The target is a YdhG-like domain-containing protein from Alphaproteobacteria: MDDAVKDKFATYPDEARAALLDIRGLIFELGNEHGLVIEETLKWGQLSYLTKTGSTIRIDHSSQHPDQMKIFFNCKTRLVETFKEIYGDLFDYESNRVVMFKTSAQFAKGELRRCLLAALKYHQLKQLPFLGF

The starting binder is an antibody Fv: VH: EVQLQESGPSLVKPSQTLSLTCSVTGDSVSSRIWSWIRKFPGNKLEYMGYIFRSGKTEYHPSLKSRISITRDTSKNQHYLQLSSVTTEDTATYYCANYLPYYWGEGTLVTVSA VL: DIVLTQSPATLSVTPGDSVSLSCRASQSDGYFLHWYQQKSHESPRLLIKYGFELASGIPSRFSGSGSGTDFTLSINSVETEDFGMYFCQQTDDLPFTFGGGTKLEIK

Predicted complex (target, then binder):
């Protein structure tokens, strides 16, 4: 983990940091499982995860609701609109760019992994109806 | 809490259209993705297809020319139509949601002359 | 199409035994694999989603493991209510497919 990324994680409250590290863990797990090279960096001060085959994922927590995690997706993709279609109110959403959830939603980890994978492989999936879901 | 119940004929003649209804309680038919799955004699399961919240459909390629999944939000039901049936379409038909997390009770449909 | 091969076809056990059921995928994309139980004259029910996540209401004696092409459903200390059919399912690629099933029977 790069020093700038470590410093960014250190800025979060303990519960939020643990949850964001769990999301980071899911992203790197998916990369390893699917043979994807994950680039971790800061973009405009935000934790960002990139692949050659996908659309950038960014993660943060809600300052207004500290138990609520935010995962950002490029609003020009069909990612969040597809996630709304597939999962509905399993998650909360902010426009076509943010998926939000509380850390207590552990039963949704498989569903969250499916969303993250769709982003990491977006360019391979973007021609399929509903991204192959 | 979500409950699914299939209804329709138990016997269909070859070349006819099989038509089944799934009645949904405990949720709105427009709020989930609904699917049909069938189990053949010999315990082989086939995911036939599903209807998205948008009303768009995705079908198993081998069924694409014969299958239609539709819904009626006012009746809170979704439907399977399978045209040009043969004895090989004899199976227990289940309505279900996406994954599925929920299965209906299943209805045996026999295709016989 | 991804083909799922389940083994053994039949597994005869005494209540209290611990067992493992195998599901092998024809392709290495089998990370969204699910397990269902179907008892005689009942509908299938979801046991394990996404390889390891216990579905709601499922006893902890059930567990899932594996990745890639090889997946295992384990039942620790089989109870009499556990006898029936077990199916694996993949949702990695369309069309979604099921394995041929394993029958868990008493003996």
């Amino acid at each position: 983990m790069d020093d700038a990324v470590k410093d960014k994680f250190a800025t979060y409250p303990d519960e939020a940091r643990a949850a964001l590290l769990d999301i980071r863990g899911l992203i790197f797990e998916l990369g390893n499982e699917h043979g994807l090279v994950i680039e971790e960096t800061l973009k405009w001060g935000q934790l960002s995860y990139l692949t050659k085959t996908g659309s950038t994922i960014r993660i943060d927590h809600s300052s207004q609701h500290p138990d609520q995690m935010k995962i950002f997706f490029n609003c020009k993709t069909r990612l969040v609109e597809t996630f709304k279609e597939i999962y509905g109110d399993l998650f909360d959403y902010e426009s076509n760019r943010v998926v939000m959830f509380k850390t207590s939603a552990q039963f949704a980890k498989g569903e969250l992994r499916r969303c993250l994978l769709a982003a990491l492989k977006y360019h391979q999936l973007k021609q399929l109806p509903f991204l192959g879901f | 809490e979500v409950q699914l119940q299939e209804s329709g004929p138990s016997l269909v003649k070859p070349s006819q259209t099989l038509s089944l209804t799934c009645s949904v309680t405990g949720d709105s038919v427009s709020s989930r993705i609904w699917s049909w799955i069938r189990k053949f004699p010999g315990n082989k399961l086939e995911y036939m297809g599903y209807i998205f919240r948008s009303g768009k459909t995705e079908y198993h390629p081998s069924l694409k020319s014969r299958i239609s999944i539709t819904r009626d939000t006012s009746k809170n039901q979704h439907y399977l139509q399978l045209s040009s049936v043969t004895t090989e379409d004899t199976a227990t038909y289940y309505c279900a949601n996406y994954l599925p997390y929920y299965w209906g009770e299943g209805t045996l449909v026999t295709v016989s002359a | 199409d991804i083909v799922l091969t389940q083994s053994p076809a039949t597994l005869s056990v005494t209540p209290g035994d611990s067992v493992s059921l195998s599901c092998r995928a024809s392709q290495s994309d089998g990370y969204f694999l699910h397990w269902y139980q179907q008892k005689s004259h009942e509908s299938p029910r979801l046991l394990i989603k996404y390889g390891f996540e216990l579905a709601s209401g499922i006893p902890s004696r059930f567990s899932g493991s594996g990745s890639g092409t090889d997946f295992t459903l384990s039942i620790n200390s089989v109870e009499t209510e556990d006898f029936g059919m077990y199916f694996c399912q993949q949702t990695d690629d369309l069309p979604f497919t099921f394995g041929g099933g394993t029958k868990l029977e008493i003996k």

Heavy-chain residues carry the prefix H:, light-chain residues L:, and target residues none. Numbering is sequential along each chain and follows no antibody scheme. Every structure and outcome here is computed, and none is a laboratory measurement.

The site combines helical surfaces with the tail of the target sequence. In the starting model, the heavy chain covers Glu85 and Ile86 and reaches Phe130. The light chain lies along the helix bearing Gly110, Glu111, Arg113, Arg114 and Leu117, and also touches Glu33. Both chains meet the terminal Phe133. This design is the first working design, the best so far, on which each trial is built and against which it is judged.

If L:Tyr50Leu is made in CDR-L2, the binder is predicted to bind the target far worse. The tyrosine rests on Gly110 and Glu111, whereas the leucine variant cannot be placed with confidence. Glycine leaves the helix backbone exposed, and a flat ring probably covers such a surface better than a branched side chain.

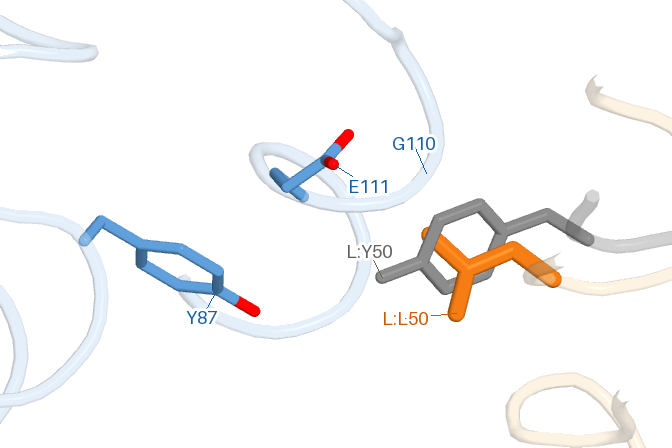
L:Tyr50Leu beside Tyr87, Gly110 and Glu111, with the old side chain gray, the new one orange and target residues blue. In every panel, a dashed line is a polar contact in that particular model; the description keeps to bonds found in a majority of the models.

The thing to know about H:Ser54Ile with L:Glu53Asp, in CDR-H2 and CDR-L2, is that the pair greatly weakens the predicted interaction. H:Ser54 hydrogen-bonds to Glu85 through its main chain, and L:Glu53 to the backbone of Gly110, despite the like charge of nearby Glu111. The variant has no reliable pose. Isoleucine may crowd its loop or aspartate may fall short, but the effects cannot be separated.

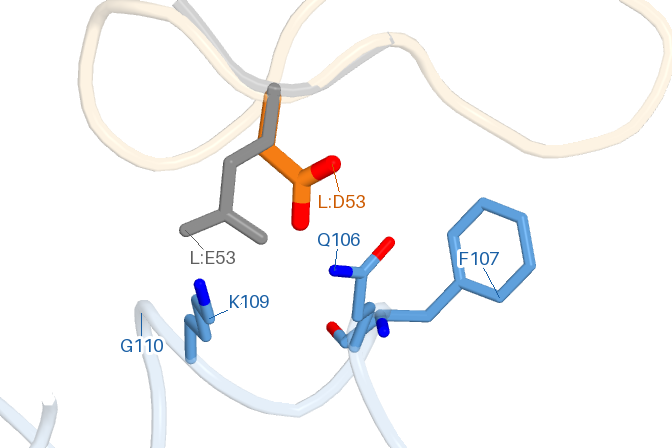
L:Glu53Asp laid onto the earlier pose, near Gln106, Phe107, Lys109 and Gly110.

Following L:Phe32Trp in CDR-L1, the target is expected to be bound much less well than by the working design. The phenylalanine lies against Arg113, Arg114 and Leu117, and with tryptophan the modelled complex becomes uncertain. Although an indole often pairs well with arginine, there may be too little room for it here.

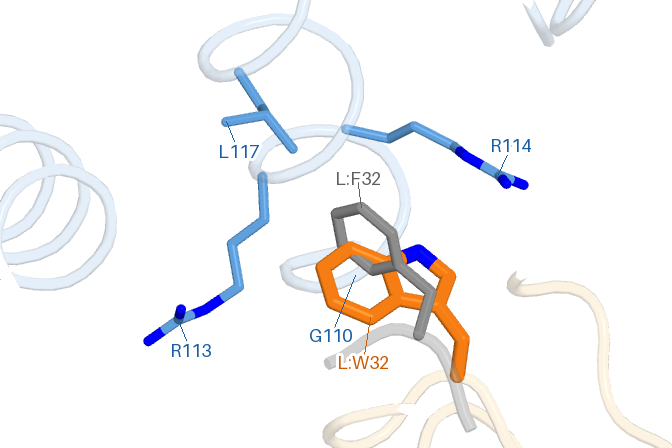
L:Phe32Trp with Gly110, Arg113, Arg114 and Leu117.

If H:Ile33Val in CDR-H1 and L:Phe32Leu are made together, predicted binding improves. Valine keeps the isoleucine's contact with Ile86. Leucine retains Arg114 but gives up Arg113 and Leu117, and L:Leu94 loses touch with Gly132. These losses do not explain a gain, though smaller side chains may let the surfaces settle more comfortably. Both substitutions enter the working design, with neither singled out.

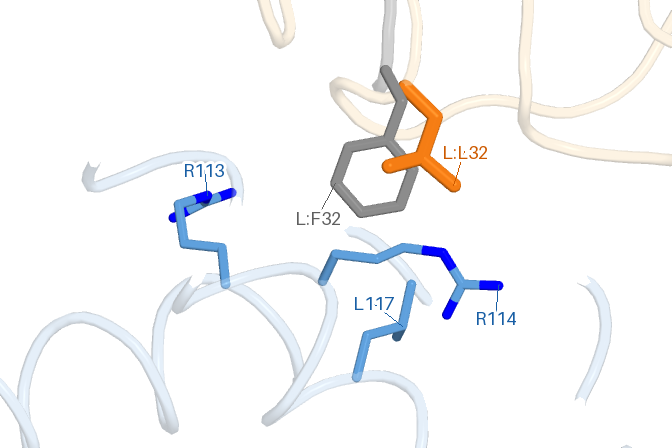
L:Phe32Leu with Arg113, Arg114 and Leu117.

The thing to know about L:Leu94Arg, in CDR-L3, is that it strengthens the modelled interaction. The leucine by now has no stable partner. Arginine lies against Gly132 and hydrogen-bonds to the backbones of Pro129 and Phe133, while H:Glu58 comes into contact with Pro129. Its long side chain ends in a spread of hydrogen-bond donors, which seems well suited to the exposed backbone oxygens of the tail. The substitution is carried forward.

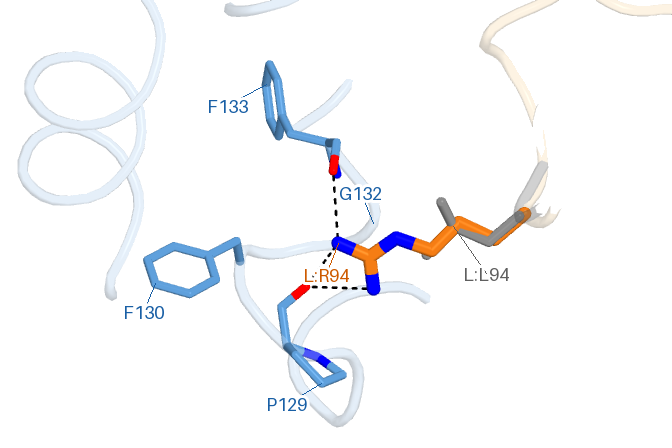
L:Leu94Arg with Pro129, Phe130, Gly132 and Phe133.

Following L:Gly30Ser in CDR-L1 together with L:Arg94Phe, the target is predicted to be bound far worse than by the working design. The glycine only grazes Glu33 and His34, while the arginine holds the tail. No dependable pose emerges for the variant. Phenylalanine cannot replace arginine's hydrogen bonds, and serine may restrict its loop, so either could contribute.

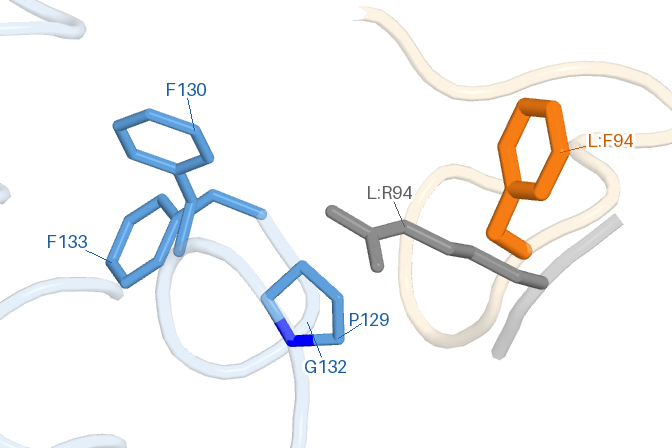
L:Arg94Phe laid onto the earlier pose, near Pro129, Phe130, Gly132 and Phe133.

If L:Phe96Asp is made in CDR-L3, the binder is expected to bind far more weakly. The ring sits against Phe133, but aspartate finds no lasting contact. H:Tyr50 also loses its hold on Phe133, and L:Lys49 its packing against Glu111. New hydrogen bonds from H:Arg53 to Ile86 and L:Thr91 to Arg114 do not compensate. A small charged group appears to be a poor neighbour for the target's aromatic ring.

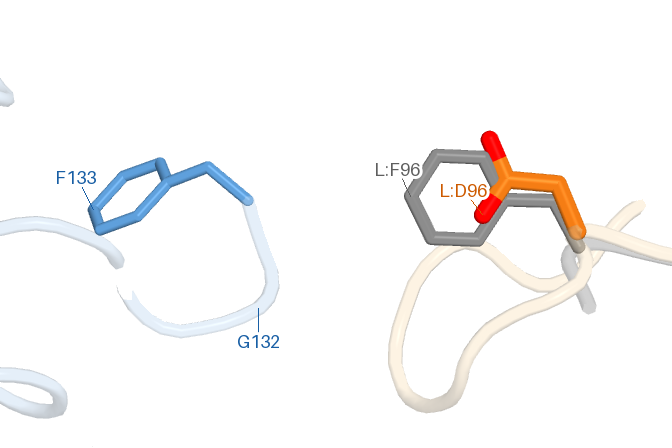
L:Phe96Asp with Gly132 and Phe133.

The thing to know about L:Phe96Leu is that it sharply weakens the computed interaction. Leucine is hydrophobic, yet it too fails to keep contact with Phe133. Farther away, the hydrogen bonds from H:Tyr101 to Glu111 and from L:Tyr50 to Tyr87 disappear, as does the packing of L:Lys49. The position seems to need the reach and shape of a ring as well as nonpolar character.

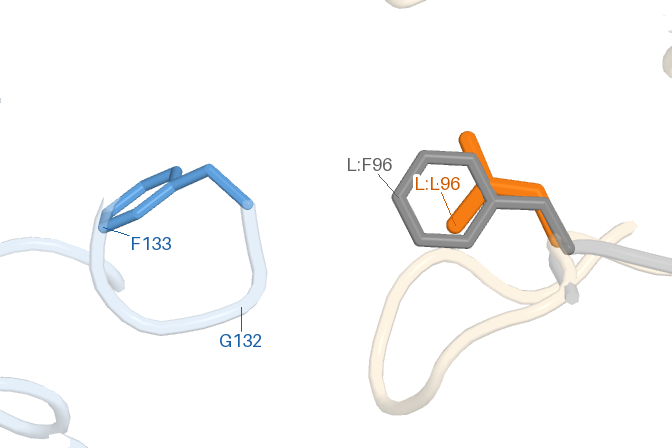
L:Phe96Leu with Gly132 and Phe133.

Following L:Phe52Ser in CDR-L2 together with L:Arg94Tyr, predicted binding is worse than for the working design. L:Phe52 leans on Lys109 and L:Arg94 bonds to the tail, and neither replacement keeps a steady partner. H:Glu58 also leaves Pro129, and the L:Tyr50 bond to Tyr87 goes. With contacts removed at separate parts of the site, the loss cannot be assigned to one substitution.

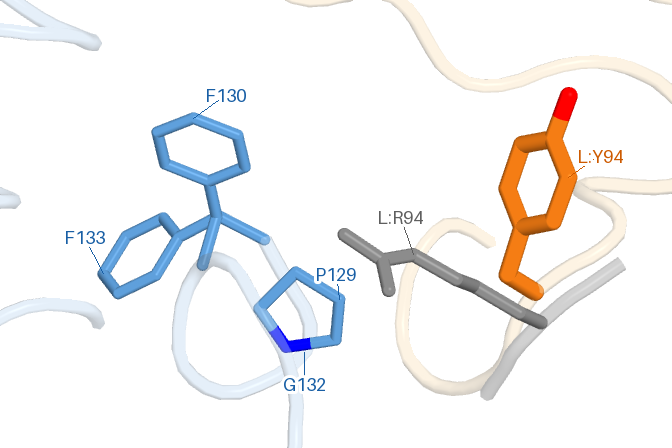
L:Arg94Tyr with Pro129, Phe130, Gly132 and Phe133.

If L:Arg94Asn is made alone, the binder is predicted to bind far worse. Asparagine makes none of arginine's contacts with Pro129, Gly132 and Phe133. An amide can donate hydrogen bonds, so polarity alone appears insufficient. Arginine's length, and perhaps its charge, probably matter.

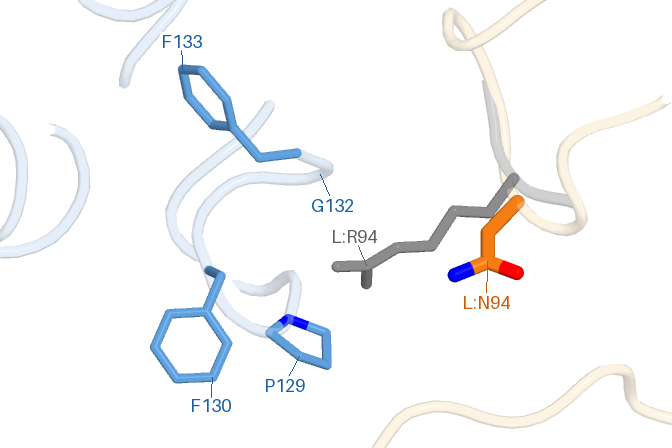
L:Arg94Asn with Pro129, Phe130, Gly132 and Phe133.

The thing to know about H:Phe52Tyr, in CDR-H2, is that it leaves the predicted interaction about as it was. The ring still covers Glu85, Ile86 and Phe130, and the tyrosine adds a hydrogen bond to the Phe133 backbone. Losses elsewhere may offset this: H:Glu58 leaves Pro129, and H:Tyr101 and L:Lys49 loosen their hold on Glu111. The working design keeps phenylalanine.

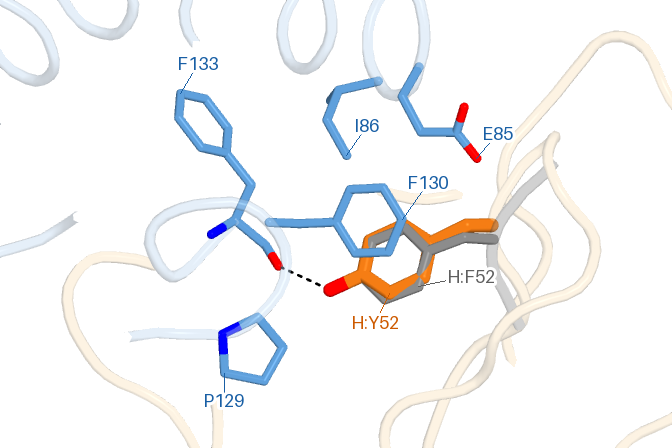
H:Phe52Tyr with Glu85, Ile86, Pro129, Phe130 and Phe133.

Following H:Phe52Ser with L:Arg94Phe, the target is expected to be bound far less well than by the working design. Serine hydrogen-bonds to Glu85 and still meets Phe130, but leaves Ile86. The new phenylalanine merely brushes Gly132, without arginine's backbone bonds. The binder shifts, losing a bond from H:Arg53 to Glu85, the H:Tyr101 bond to Glu111 and the L:Tyr31 contact with Glu33. Both substitutions plausibly share in the damage.

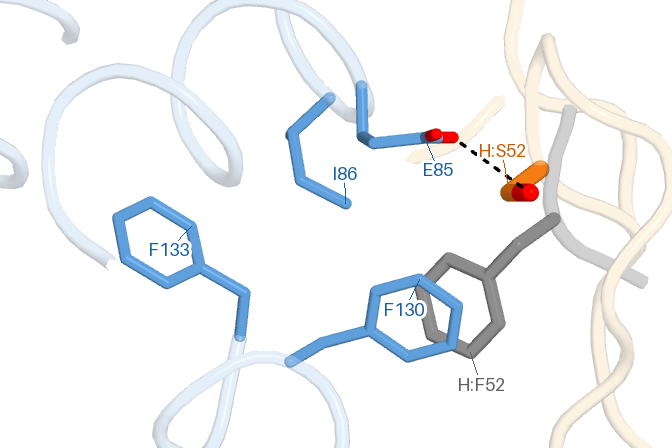
H:Phe52Ser with Glu85, Ile86, Phe130 and Phe133.

If L:Tyr50Asp is made, modelled binding becomes far weaker. Aspartate still touches Gly110 but loses the tyrosine's packing on Glu111 and its hydrogen bond to Tyr87. H:Tyr101 and L:Lys49 also lose contacts with Glu111, and L:Glu53 its bond to the Lys109 backbone. As with leucine, the missing ring is a likely cause, here perhaps compounded by a negative charge beside Glu111.

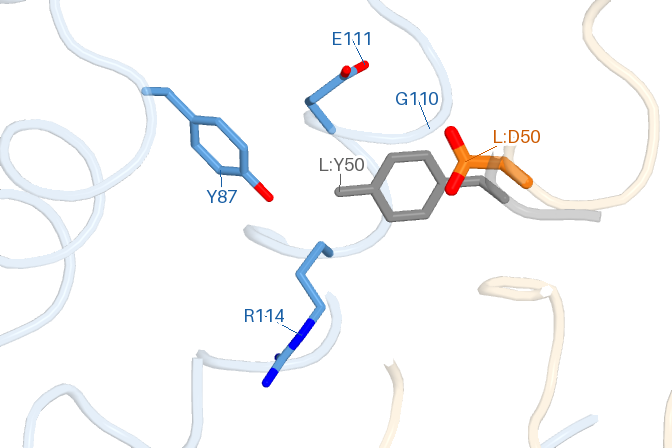
L:Tyr50Asp with Tyr87, Gly110, Glu111 and Arg114.

The thing to know about H:Phe52Gln with H:Lys56Ser, both in CDR-H2, is that they severely weaken the predicted interaction. Both original residues lie against Phe130, and the phenylalanine also spans Glu85 and Ile86. The variant's position on the target is unresolved. Exchanging a ring and lysine's long hydrocarbon stem for polar groups probably strips the cover from this largely nonpolar patch.

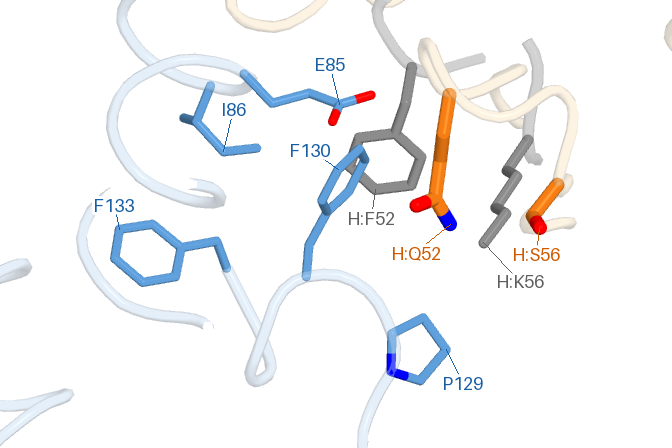
H:Phe52Gln and H:Lys56Ser with Glu85, Ile86, Pro129, Phe130 and Phe133.

Following H:Tyr98Leu in CDR-H3 together with L:Phe96Trp, computed binding falls far below that of the working design. H:Tyr98 bridges Ile86 and Phe133, whereas leucine reaches only Ile86. Tryptophan keeps the contact with Phe133, but H:Tyr50 loses both its packing and its hydrogen bond there, and H:Val33 leaves Ile86. The aromatic cluster around Phe133 seems sensitive to shape, though this pair cannot show whether tryptophan alone would be tolerated.

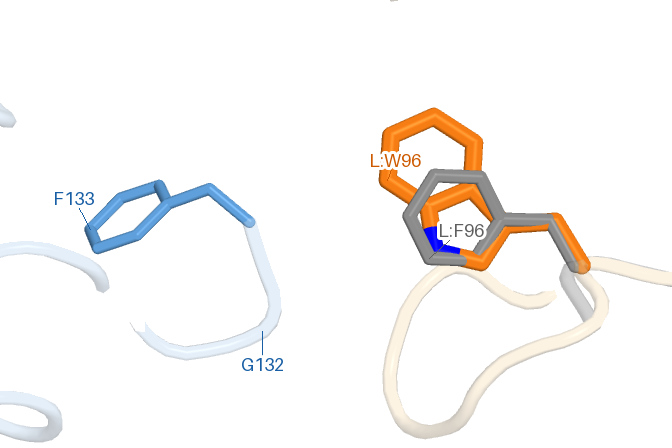
L:Phe96Trp with Gly132 and Phe133.

If L:Lys49Gln, in the framework next to CDR-L2, is combined with L:Glu53Asp, the binder is predicted to bind far worse. Lysine forms a salt bridge with Glu111, while neutral glutamine only skims Gly110 and Glu111. Aspartate trades glutamate's backbone bonds to Lys109 and Gly110 for a salt bridge with Arg113, and H:Tyr101 loses its bond to Glu111. The new ion pair appears not to repay what is lost around Glu111.

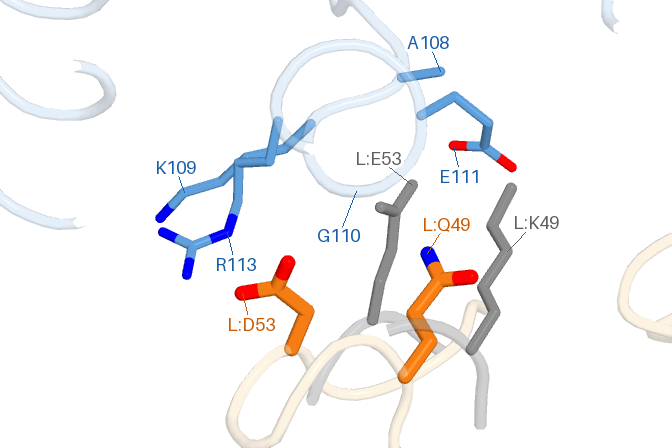
L:Glu53Asp and L:Lys49Gln with Ala108, Lys109, Gly110, Glu111 and Arg113.

The thing to know about L:Tyr31Phe in CDR-L1 with L:Tyr50Phe is that the pair strengthens the predicted interaction. Each residue sheds a hydroxyl. L:Phe31 leaves Glu33 for Leu30, Arg113 and Leu117, a more hydrophobic setting that should suit a bare ring. L:Phe50 gives up the bond to Tyr87 but stays on Gly110 and Glu111, suggesting that the ring matters more than the hydroxyl. Both are kept, and their separate contributions are unknown.

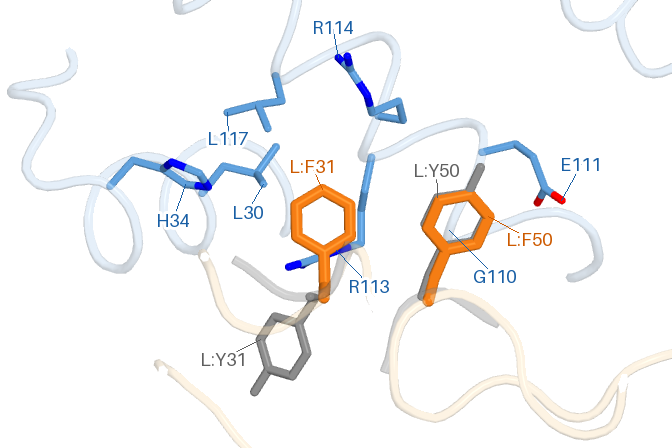
L:Tyr50Phe and L:Tyr31Phe with Leu30, His34, Gly110, Glu111, Arg113, Arg114 and Leu117.

The best design overall carries H:Ile33Val, L:Tyr31Phe, L:Phe32Leu, L:Tyr50Phe and L:Leu94Arg. Its interface is modelled with confidence, and it is predicted to bind far better than the starting design.

Its sequence is: VH: EVQLQESGPSLVKPSQTLSLTCSVTGDSVSSRVWSWIRKFPGNKLEYMGYIFRSGKTEYHPSLKSRISITRDTSKNQHYLQLSSVTTEDTATYYCANYLPYYWGEGTLVTVSA VL: DIVLTQSPATLSVTPGDSVSLSCRASQSDGFLLHWYQQKSHESPRLLIKFGFELASGIPSRFSGSGSGTDFTLSINSVETEDFGMYFCQQTDDRPFTFGGGTKLEIK

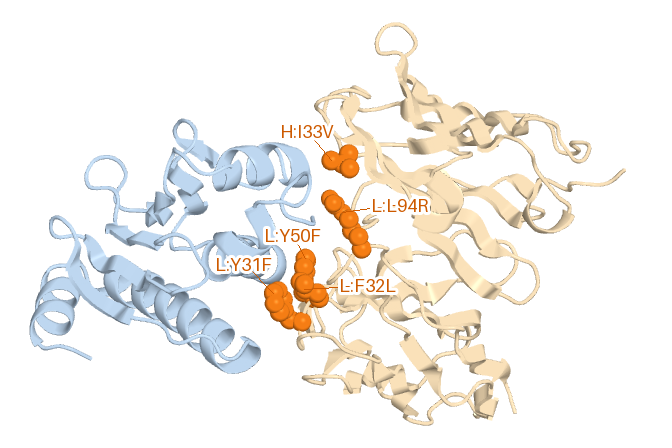
The whole final complex, with the target pale blue, the binder pale orange and side chains that differ from the start as orange spheres.

At the target's tail, the predictions favor a long, positively charged donor, L:Arg94, for the backbone of Pro129 and Phe133. They also favor rings around the Phe133 side chain, supplied by L:Phe96, H:Tyr50 and H:Tyr98. The patch of Glu85, Ile86 and Phe130 suits phenylalanine or tyrosine at H:52, flanked by a small hydrophobic residue at H:33 and by the bonds of H:Arg53 and H:Ser54 to Glu85.

On the helix, the models prefer a flat ring at L:50 over Gly110, with L:Lys49 and H:Tyr101 engaging Glu111 and L:Glu53 reaching the backbone. Phenylalanine at L:31 and leucine at L:32 suit the neighbouring surface, although each improves the prediction only as part of a pair. The predictions argue against tryptophan at L:32, leucine or aspartate at L:50 or L:96, and short or aromatic replacements for L:Arg94. Small or polar residues at H:52 and aspartate at L:53 also fare badly, though only in combination with other substitutions.